Student: The target is a STAS domain-containing protein: MSQASLREGAAGELQLAGVLDYSSGPALREQGGRLIRASQAAELVVDCSAVERSSSVGISLLLAFIRDARKAGKVLSVRALPDDMREIAKVSSLLEILPLQE
The starting binder is this nanobody: QVQLVETGGGLVQTGGSLRLSCKASGRTYIINVFGWFRQAPGKERDFVAKIYKRGGRTTYADSVKGRFTISRDNASNMVYLLMNNLKPEDTAVYYCAASVYGFFDDIGAEDYNYWGQGTQVTVSS

The predicted pose of the binder on its target:
């Protein structure tokens, strides 16, 4: 099982990776807040292309990151949302309101 | 990096109609919600209507429900506000706005990231 991670690569590009579930959620939530507040970029993207698998925790994380970015006066969007996260968002009526790059 | 340009404002008599247009250009793929606000002299900018890019869900201020219709044309990156049965109290500068965020209760001006220059609508008695 891959260790879940969140890191800033290129300025403003945050890569979310691994398995997003109950066990990895709290650490990622904390780390996301720190990265979003510290980033030099005013416009942020959470890239989900390296996410292997996600429960509903993944969607909760994205919503938390969006709120953190808004509080920090930054603009955050989401790129490469995987099919399993997309389906969870859909059944939760959240797909329509997530700031997805397509 | 998103530009919004309003057109269609003008002078109209009570009971009349106008259609406002907003052309979006630039990095429009990051926009989740388009909205219309209005500002009467000496007042704050007030929410009028919003439309979600995906799914087309709409929300209206109570004062305009049944009279105003917000719509989009994906092909032309246009957002419209059709205003029917206009009243003098609708007189204001109307602003097109756009937001990356789409939370359902985001109806305040502070929730929108990008703004147009405004177009004047004047409704005479």
């Amino acid at each position: 099982m891959s260790q879940a991670s969140l890191r800033e690569g290129a300025a403003g590009e945050l890569q979310l990776a691994g398995v997003l579930d109950y066990s990895s959620g709290p650490a990622l939530r904390e780390q996301g807040g720190r990265l979003i507040r510290a980033s030099q970029a005013a416009e942020l993207v959470v890239d989900c292309s390296a996410v292997e698998r996600s429960s509903s925790v993944g969607i909760s994380l994205l919503l938390a990151f969006i709120r953190d970015a808004r509080k920090a006066g930054k603009v955050l969007s989401v790129r490469a949302l995987p099919d399993d996260m997309r389906e969870i968002a859909k059944v939760s009526s959240l797909l329509e309101i997530l700031p997805l790059q397509e | 990096q998103v530009q919004l340009v309003e057109t269609g404002g003008g002078l109209v008599q009570t009971g009349g109609s106008l259609r406002l247009s907003c052309k979006a250009s630039g990095r429009t793929y990051i926009i989740n919600v388009f909205g219309w606000f209005r500002q009467a002299p000496g007042k704050e900018r007030d929410f009028v209507a919003k439309i979600y890019k995906r799914g087309g869900r709409t929300t209206y201020a109570d004062s305009v429900k049944g009279r105003f219709t917000i719509s989009r044309d994906n092909a032309s990156n246009m957002v419209y506000l059709l205003m029917n049965n206009l009243k003098p109290e609708d007189t204001a500068v109307y602003y097109c706005a756009a937001s990356v965020y789409g939370f359902f209760d985001d109806i305040g001006a502070e929730d929108y990231n990008y703004w147009g220059q405004g177009t004047q609508v004047t409704v005479s008695s």
What is the site like?

Tutor: It spans helical residues such as the target's Ile66, Arg70 and Ile97, strand residues including Glu43 and Val75 to Ser77, and a loop from Leu98 to Glu102. Every structure and change in binding discussed here is computed rather than measured. The starting nanobody has no reliable placement on the target. Numbering runs sequentially along each chain, without an antibody scheme.

Student: The starting design is the current lead. What do Asn32Leu in CDR1 and Arg54His in CDR2 do to it?

Tutor: Predicted affinity is lower. An amide becomes a hydrocarbon and a positive side chain becomes a mostly neutral ring, but neither design is placed firmly enough for contacts to explain the loss.

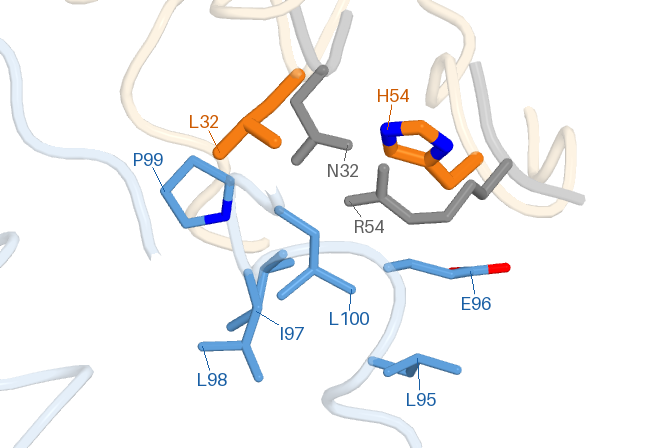
Asn32Leu and Arg54His near target Leu95 to Leu100, with old side chains gray, new ones orange and target residues blue. In every panel, a dashed line is a polar contact in that particular model; only those that persist from model to model count as bonds in the text.

Student: What about Asn32Phe with Tyr101Phe in CDR3?

Tutor: That pair comes out behind in the prediction. Position 32 gains an aromatic ring and position 101 loses its hydroxyl, with the binding mode still uncertain.

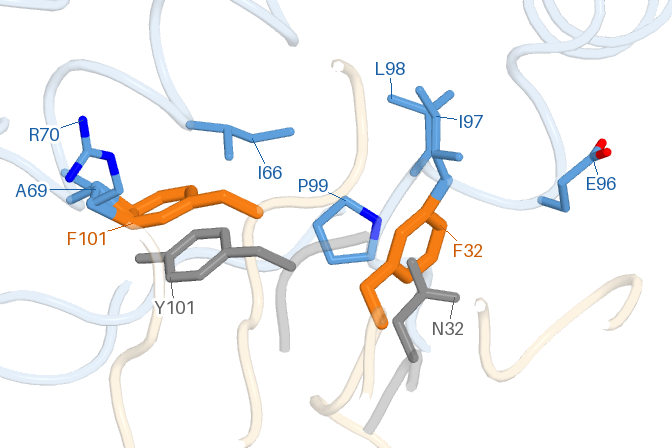
Tyr101Phe and Asn32Phe, with target Ile66, Arg70 and Glu96 to Pro99.

Student: And Arg27Lys with Gly102Ser?

Tutor: Predicted affinity is about the same, so neither is kept. Lysine preserves the positive charge in CDR1, while serine generally allows less backbone freedom than glycine. No dependable pose emerges.

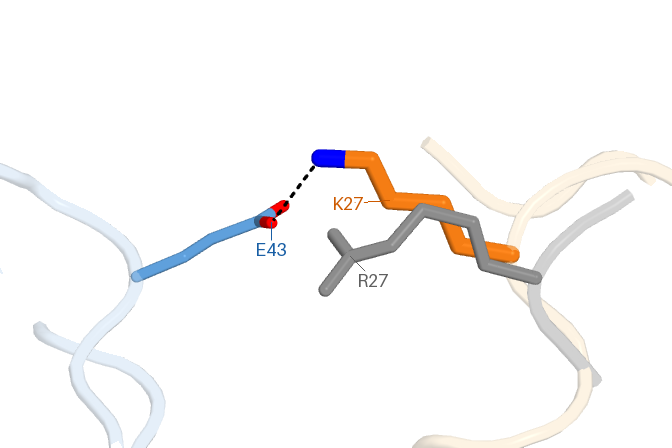
Arg27Lys, with target Glu43.

Student: How does Asn32Leu fare alongside Tyr101Trp?

Tutor: The modelled interface deteriorates. Both replacements add nonpolar surface, which tends to pay only when buried against a partner, and here there are no trustworthy contacts to inspect.

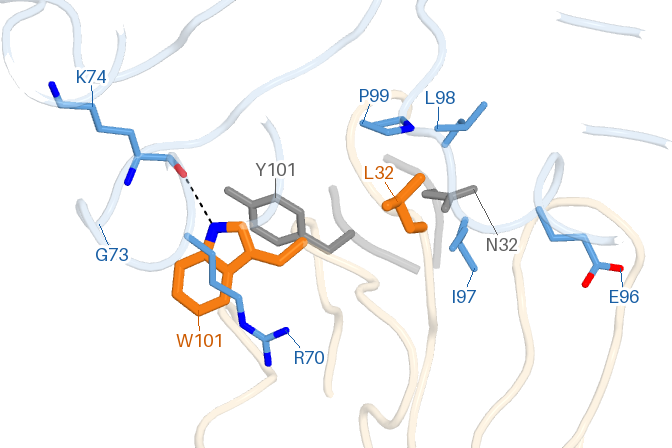
Tyr101Trp and Asn32Leu, with target Arg70, Lys74 and Glu96 to Pro99.

Student: The next step combines Asn32Tyr and Val100Leu. What happens?

Tutor: It falls behind the current lead in the prediction. Both side chains grow, but with the pose unresolved I cannot say whether bulk is the problem.

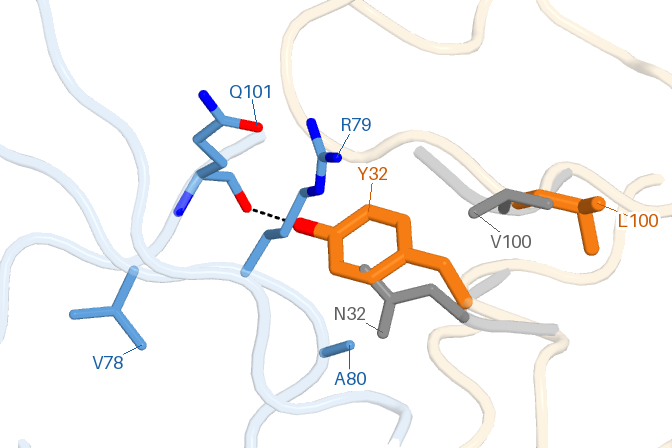
Asn32Tyr and Val100Leu near target Val78, Arg79, Ala80 and Gln101, with the old binder laid onto the new pose.

Student: What of Val100Ile and Tyr114Lys, both in CDR3?

Tutor: They lower predicted affinity. Isoleucine extends valine by a carbon, and lysine puts a flexible, charged chain in place of a ring. Their separate effects are unknown.

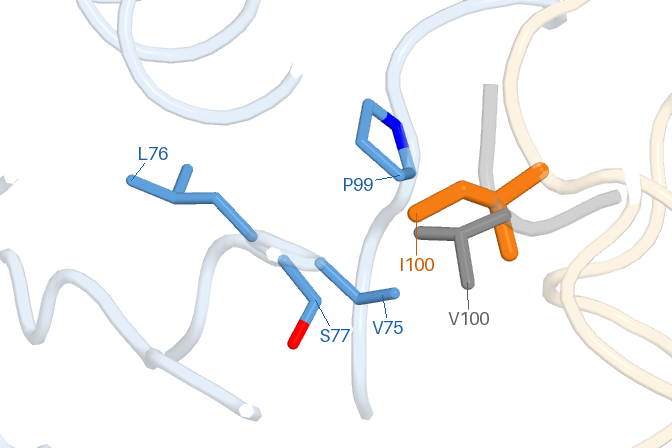
Val100Ile, with target Val75, Leu76, Ser77 and Pro99.

Student: And Arg27Thr with Tyr52Leu?

Tutor: The prediction puts this variant behind. CDR1 loses a positive charge and CDR2 an aromatic ring, and the nanobody still has no settled position.

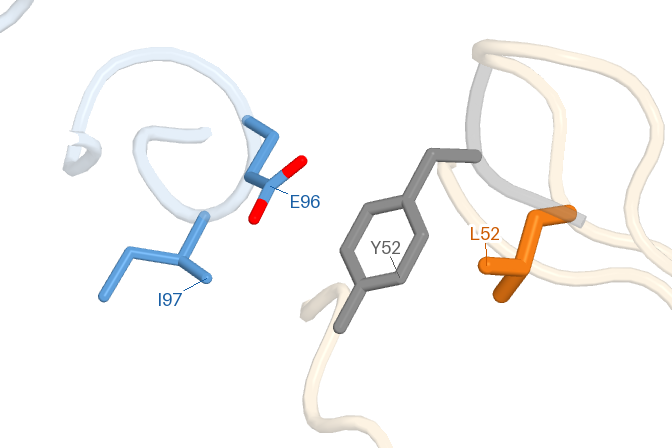
Tyr52Leu, with target Glu96 and Ile97.

Student: Suppose the replacements are Tyr52Arg and Asp111Gln.

Tutor: Predicted affinity drops. Both make the binder more positive, by adding a base in CDR2 and removing an acid in CDR3, but no specific charge pairing can be assigned.

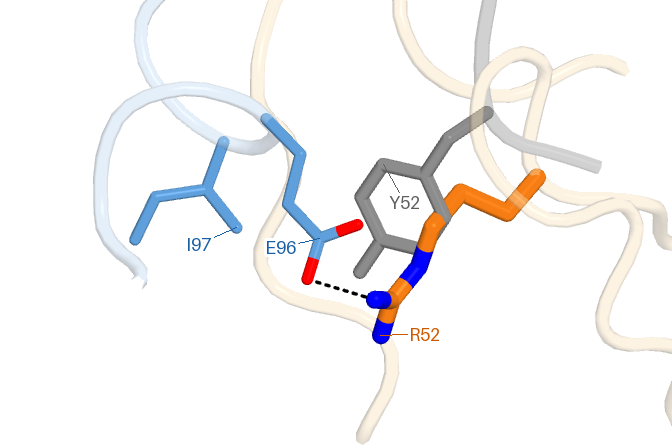
Tyr52Arg, with target Glu96 and Ile97.

Student: What does Tyr101Trp do with Phe103Asp?

Tutor: Together they worsen the modelled interface. One CDR3 ring grows while another gives way to a carboxylate. Burying a charge is costly, though without a credible pose that is only a possible cause.

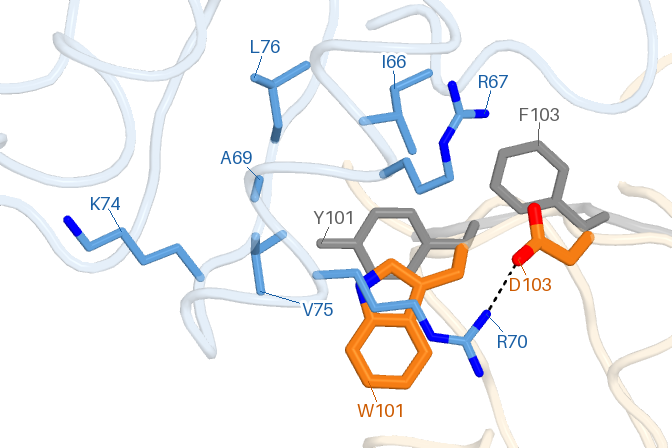
Tyr101Trp and Phe103Asp, with target Ile66, Arg67, Arg70 and Val75.

Student: How about Gly56Asp with Tyr101Leu?

Tutor: This step also comes out behind in the prediction. CDR2 exchanges a flexible glycine for an acid, and position 101 loses its aromatic ring. The placement remains doubtful.

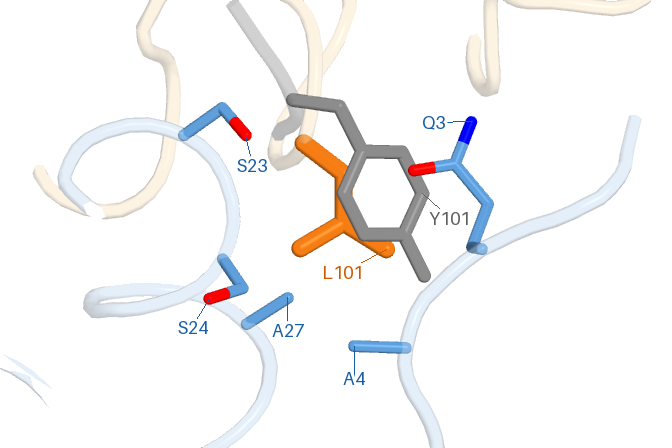
Tyr101Leu near target Gln3, Ala4, Ser23, Ser24 and Ala27, with the old binder laid onto the new pose.

Student: And Tyr52Trp with Phe103Leu?

Tutor: Predicted affinity is lower. Aromatic bulk increases in CDR2 and decreases in CDR3, with no firm contacts to show which matters.

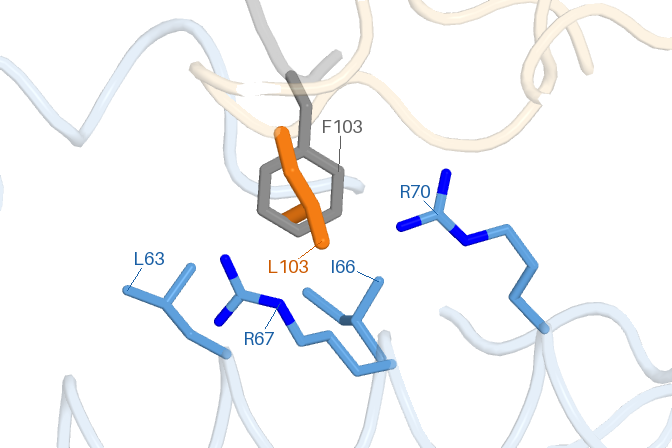
Phe103Leu, with target Leu63, Ile66, Arg67 and Arg70.

Student: What follows from Ile30Val and Tyr101Gln?

Tutor: The modelled interface deteriorates. Both reduce the nonpolar surface available for packing, which might contribute, although the geometry is too uncertain to tell.

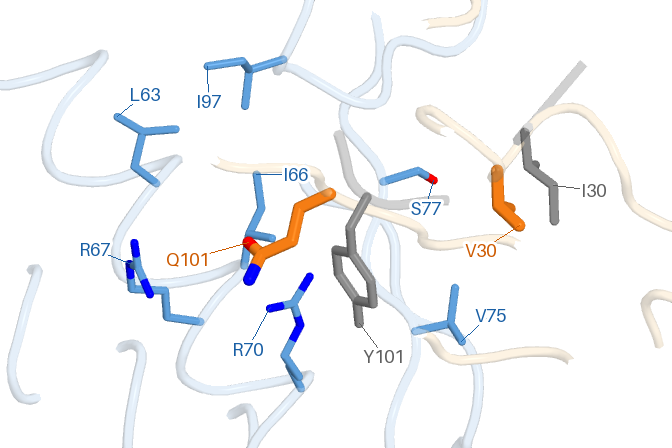
Tyr101Gln and Ile30Val, with target Ile66, Arg70, Val75 and Ser77.

Student: What does Phe34Tyr do alone?

Tutor: The prediction is essentially level. Adding a hydroxyl to this CDR1 ring leaves the pose undetermined, and the starting design remains the current lead.

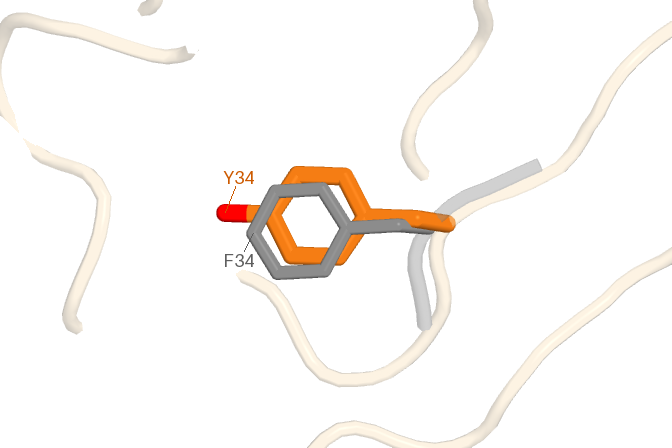
Phe34Tyr, with no target residue close enough to be drawn.

Student: And Tyr29Thr with Asn32Leu?

Tutor: Predicted affinity is higher, and this becomes the current lead. Where no contacts could be trusted before, the binder's Leu32 now rests against target Pro99, whose nonpolar ring suits a hydrocarbon side chain. The binder's Thr29 makes no consistent contact.

Leucine cannot take the credit alone, since the same replacement belongs to two earlier pairs that fall behind. Perhaps removing the bulky tyrosine lets CDR1 sit where the leucine is useful.

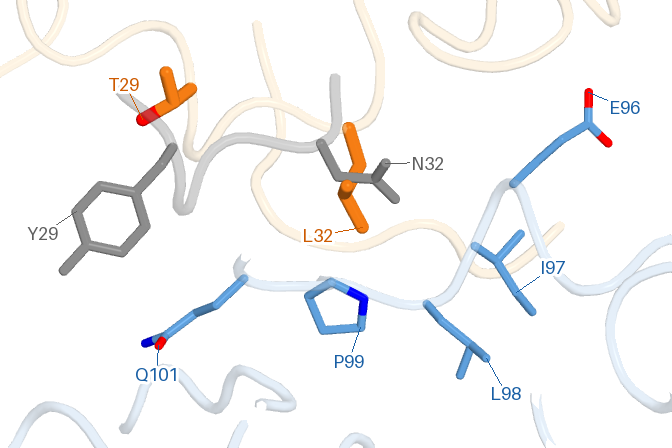
Asn32Leu and Tyr29Thr, with target Glu96 to Pro99 and Gln101.

Student: On that background, what do Arg27Leu and Arg54His do?

Tutor: The variant comes out far ahead in the prediction, and both are carried forward. Binder position 27 trades a salt bridge with target Glu43 for packing against target Gln101. At position 54, arginine hydrogen-bonds to the backbone of target Leu95 and Leu98 and lies against Glu96; histidine keeps only the Glu96 contact.

The pose also shifts. The binder's Thr29 now hydrogen-bonds to the backbone of target Leu100 and Gln101 and touches Glu102. Meanwhile, binder Tyr52 leaves target Glu96 and Ile97, and binder Phe103 leaves target Ile66. A better fit of CDR1 along the target's terminal loop plausibly outweighs those losses. Neither replacement is isolated, and Arg54His is also part of the unfavorable first step.

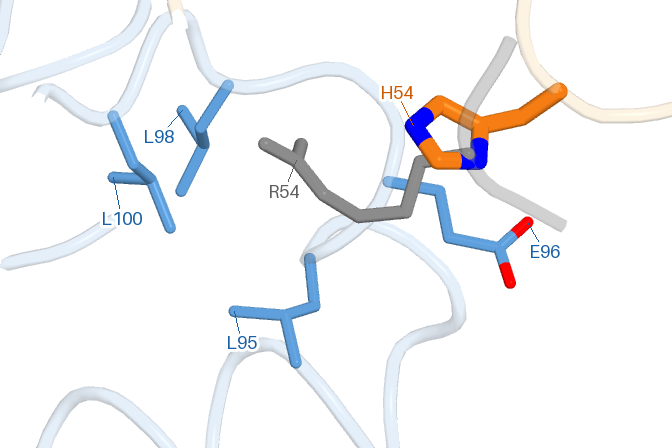
Arg54His, with target Leu95, Glu96, Leu98 and Leu100.

Student: What happens with Tyr101Trp by itself?

Tutor: The modelled interface improves, so tryptophan joins the current lead. Tyrosine lies against target Arg70 and hydrogen-bonds to the backbone of target Lys74. Tryptophan gives up that bond but spreads across the target's Ile66, Ala69 and Arg70 in the helix and Val75 and Leu76 in the strand.

Its larger ring system seems to fill this mostly nonpolar patch better. The two earlier pairs containing Tyr101Trp fall behind, so the benefit may need this pose, or may be masked there by the accompanying replacements.

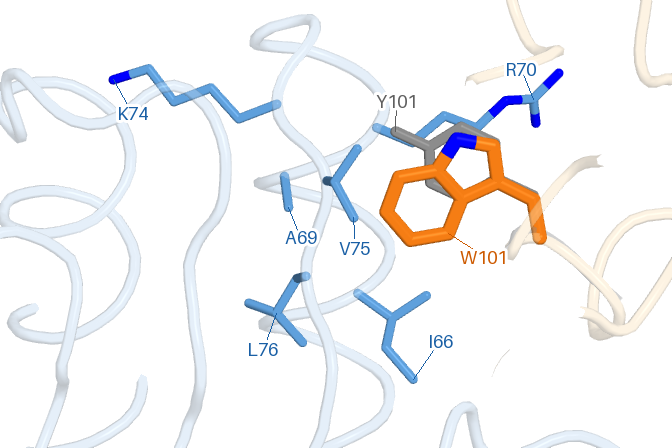
Tyr101Trp, with target Ile66, Ala69, Arg70 and Lys74 to Leu76.

Student: How about Ile30Asp with Trp101Tyr?

Tutor: Predicted affinity is far lower, and the current lead stands. In that design, binder Ile30 sits against target Ser77, Pro99 and Gln101, while binder Trp101 spans helix and strand. The variant can no longer be placed reliably.

Restoring tyrosine undoes the previous gain, but the design had a defined pose with tyrosine before. That points to Asp30 as an additional cost, probably because a carboxylate is poorly suited to a packed position beside proline.

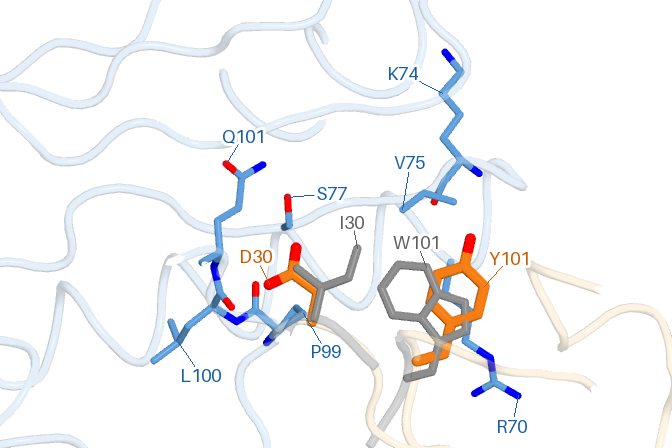
Trp101Tyr and Ile30Asp near target Arg70, Val75, Ser77, Pro99 and Gln101, with the variant laid onto the earlier design's pose.

Student: And Leu32Arg with Asp106Asn?

Tutor: The modelled interface deteriorates sharply, so neither is kept. The binder's Leu32 covers target Ile97, Leu98 and Pro99. Arginine hydrogen-bonds to the backbone of target Glu96 and Leu98, but retains packing only with Ile97.

In CDR3, Asp106 holds target Arg70 through a salt bridge and a hydrogen bond from its own backbone, whereas neutral asparagine makes no lasting contact. Binder Phe104 also loses target Ile66. Lost packing and lost charge pairing could both contribute, and the new hydrogen bonds apparently do not compensate.

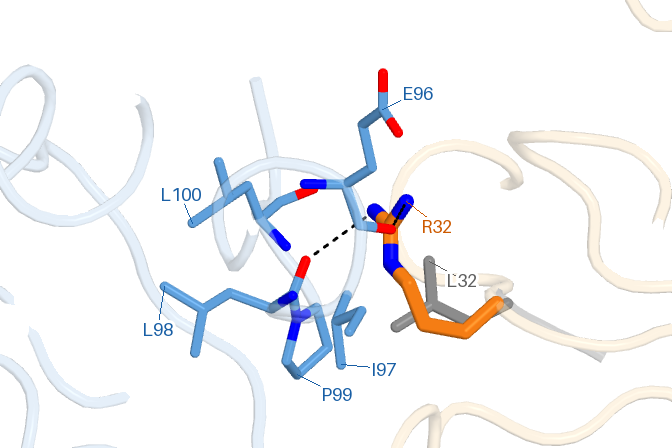
Leu32Arg, with target Glu96 to Leu100.

Student: What does Phe104Leu do?

Tutor: Predicted affinity is about unchanged, and phenylalanine stays. Its ring in CDR3 meets target Ile66, Arg67 and Arg70, while the smaller leucine reaches only Arg70. Binder Phe103 picks up target Ile66 and releases Leu63. Binder Leu32 also loses target Leu98, and binder Trp101 loses target Leu76. The neighboring Phe103 may partly cover for the missing ring, but the contacts do not fully explain the even result.

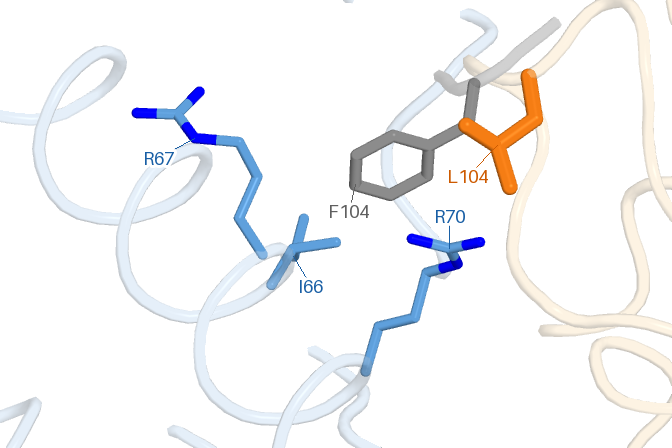
Phe104Leu, with target Ile66, Arg67 and Arg70.

Student: Which design is best overall?

Tutor: The one carrying Arg27Leu, Tyr29Thr, Asn32Leu, Arg54His and Tyr101Trp. It comes out far ahead of the start in the prediction, with a confidently modelled interface. Its sequence is: QVQLVETGGGLVQTGGSLRLSCKASGLTTIILVFGWFRQAPGKERDFVAKIYKHGGRTTYADSVKGRFTISRDNASNMVYLLMNNLKPEDTAVYYCAASVWGFFDDIGAEDYNYWGQGTQVTVSS

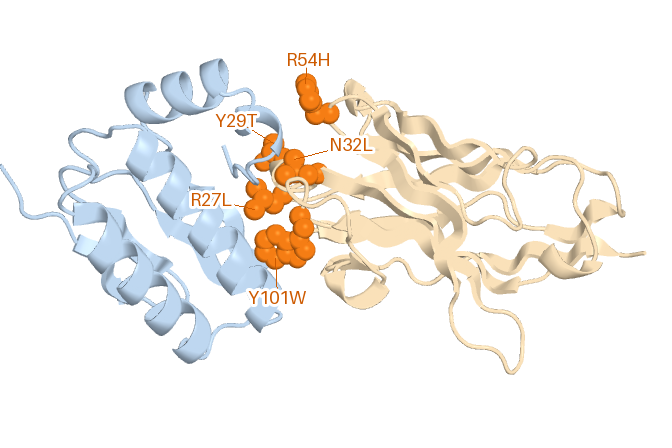
The whole final complex, with the target pale blue, the binder pale orange and side chains that differ from the start as orange spheres.

Student: So what does this target want from a binder?

Tutor: The predictions favor a CDR1 that lies along the target's terminal stretch, using aliphatic side chains and a small polar one. Binder Leu27 meets target Gln101, Ile30 covers target Ser77, Pro99 and Gln101, and Leu32 covers target Ile97 to Pro99, while Thr29 hydrogen-bonds to the target's backbone. In CDR2, His54 rests against target Glu96, and framework Gln1 hydrogen-bonds to target Glu43.

In CDR3, they favor a large aromatic at 101, between the target's helix and strand, the only gain traced to a single replacement. Binder Phe103 adds nonpolar contact with target Leu63 and Ile97, Val100 and Asn113 touch target Val75, and position 104 accepts phenylalanine or leucine. The binder's acidic Asp106 and Asp111 both pair with target Arg70.

They argue against charges at binder positions 30 and 32, a smaller ring at 101 and neutralizing Asp106, although the evidence on charges comes from paired replacements. They also suggest that a salt bridge or hydrogen bond can be worth giving up when the loops fit the target better as a whole.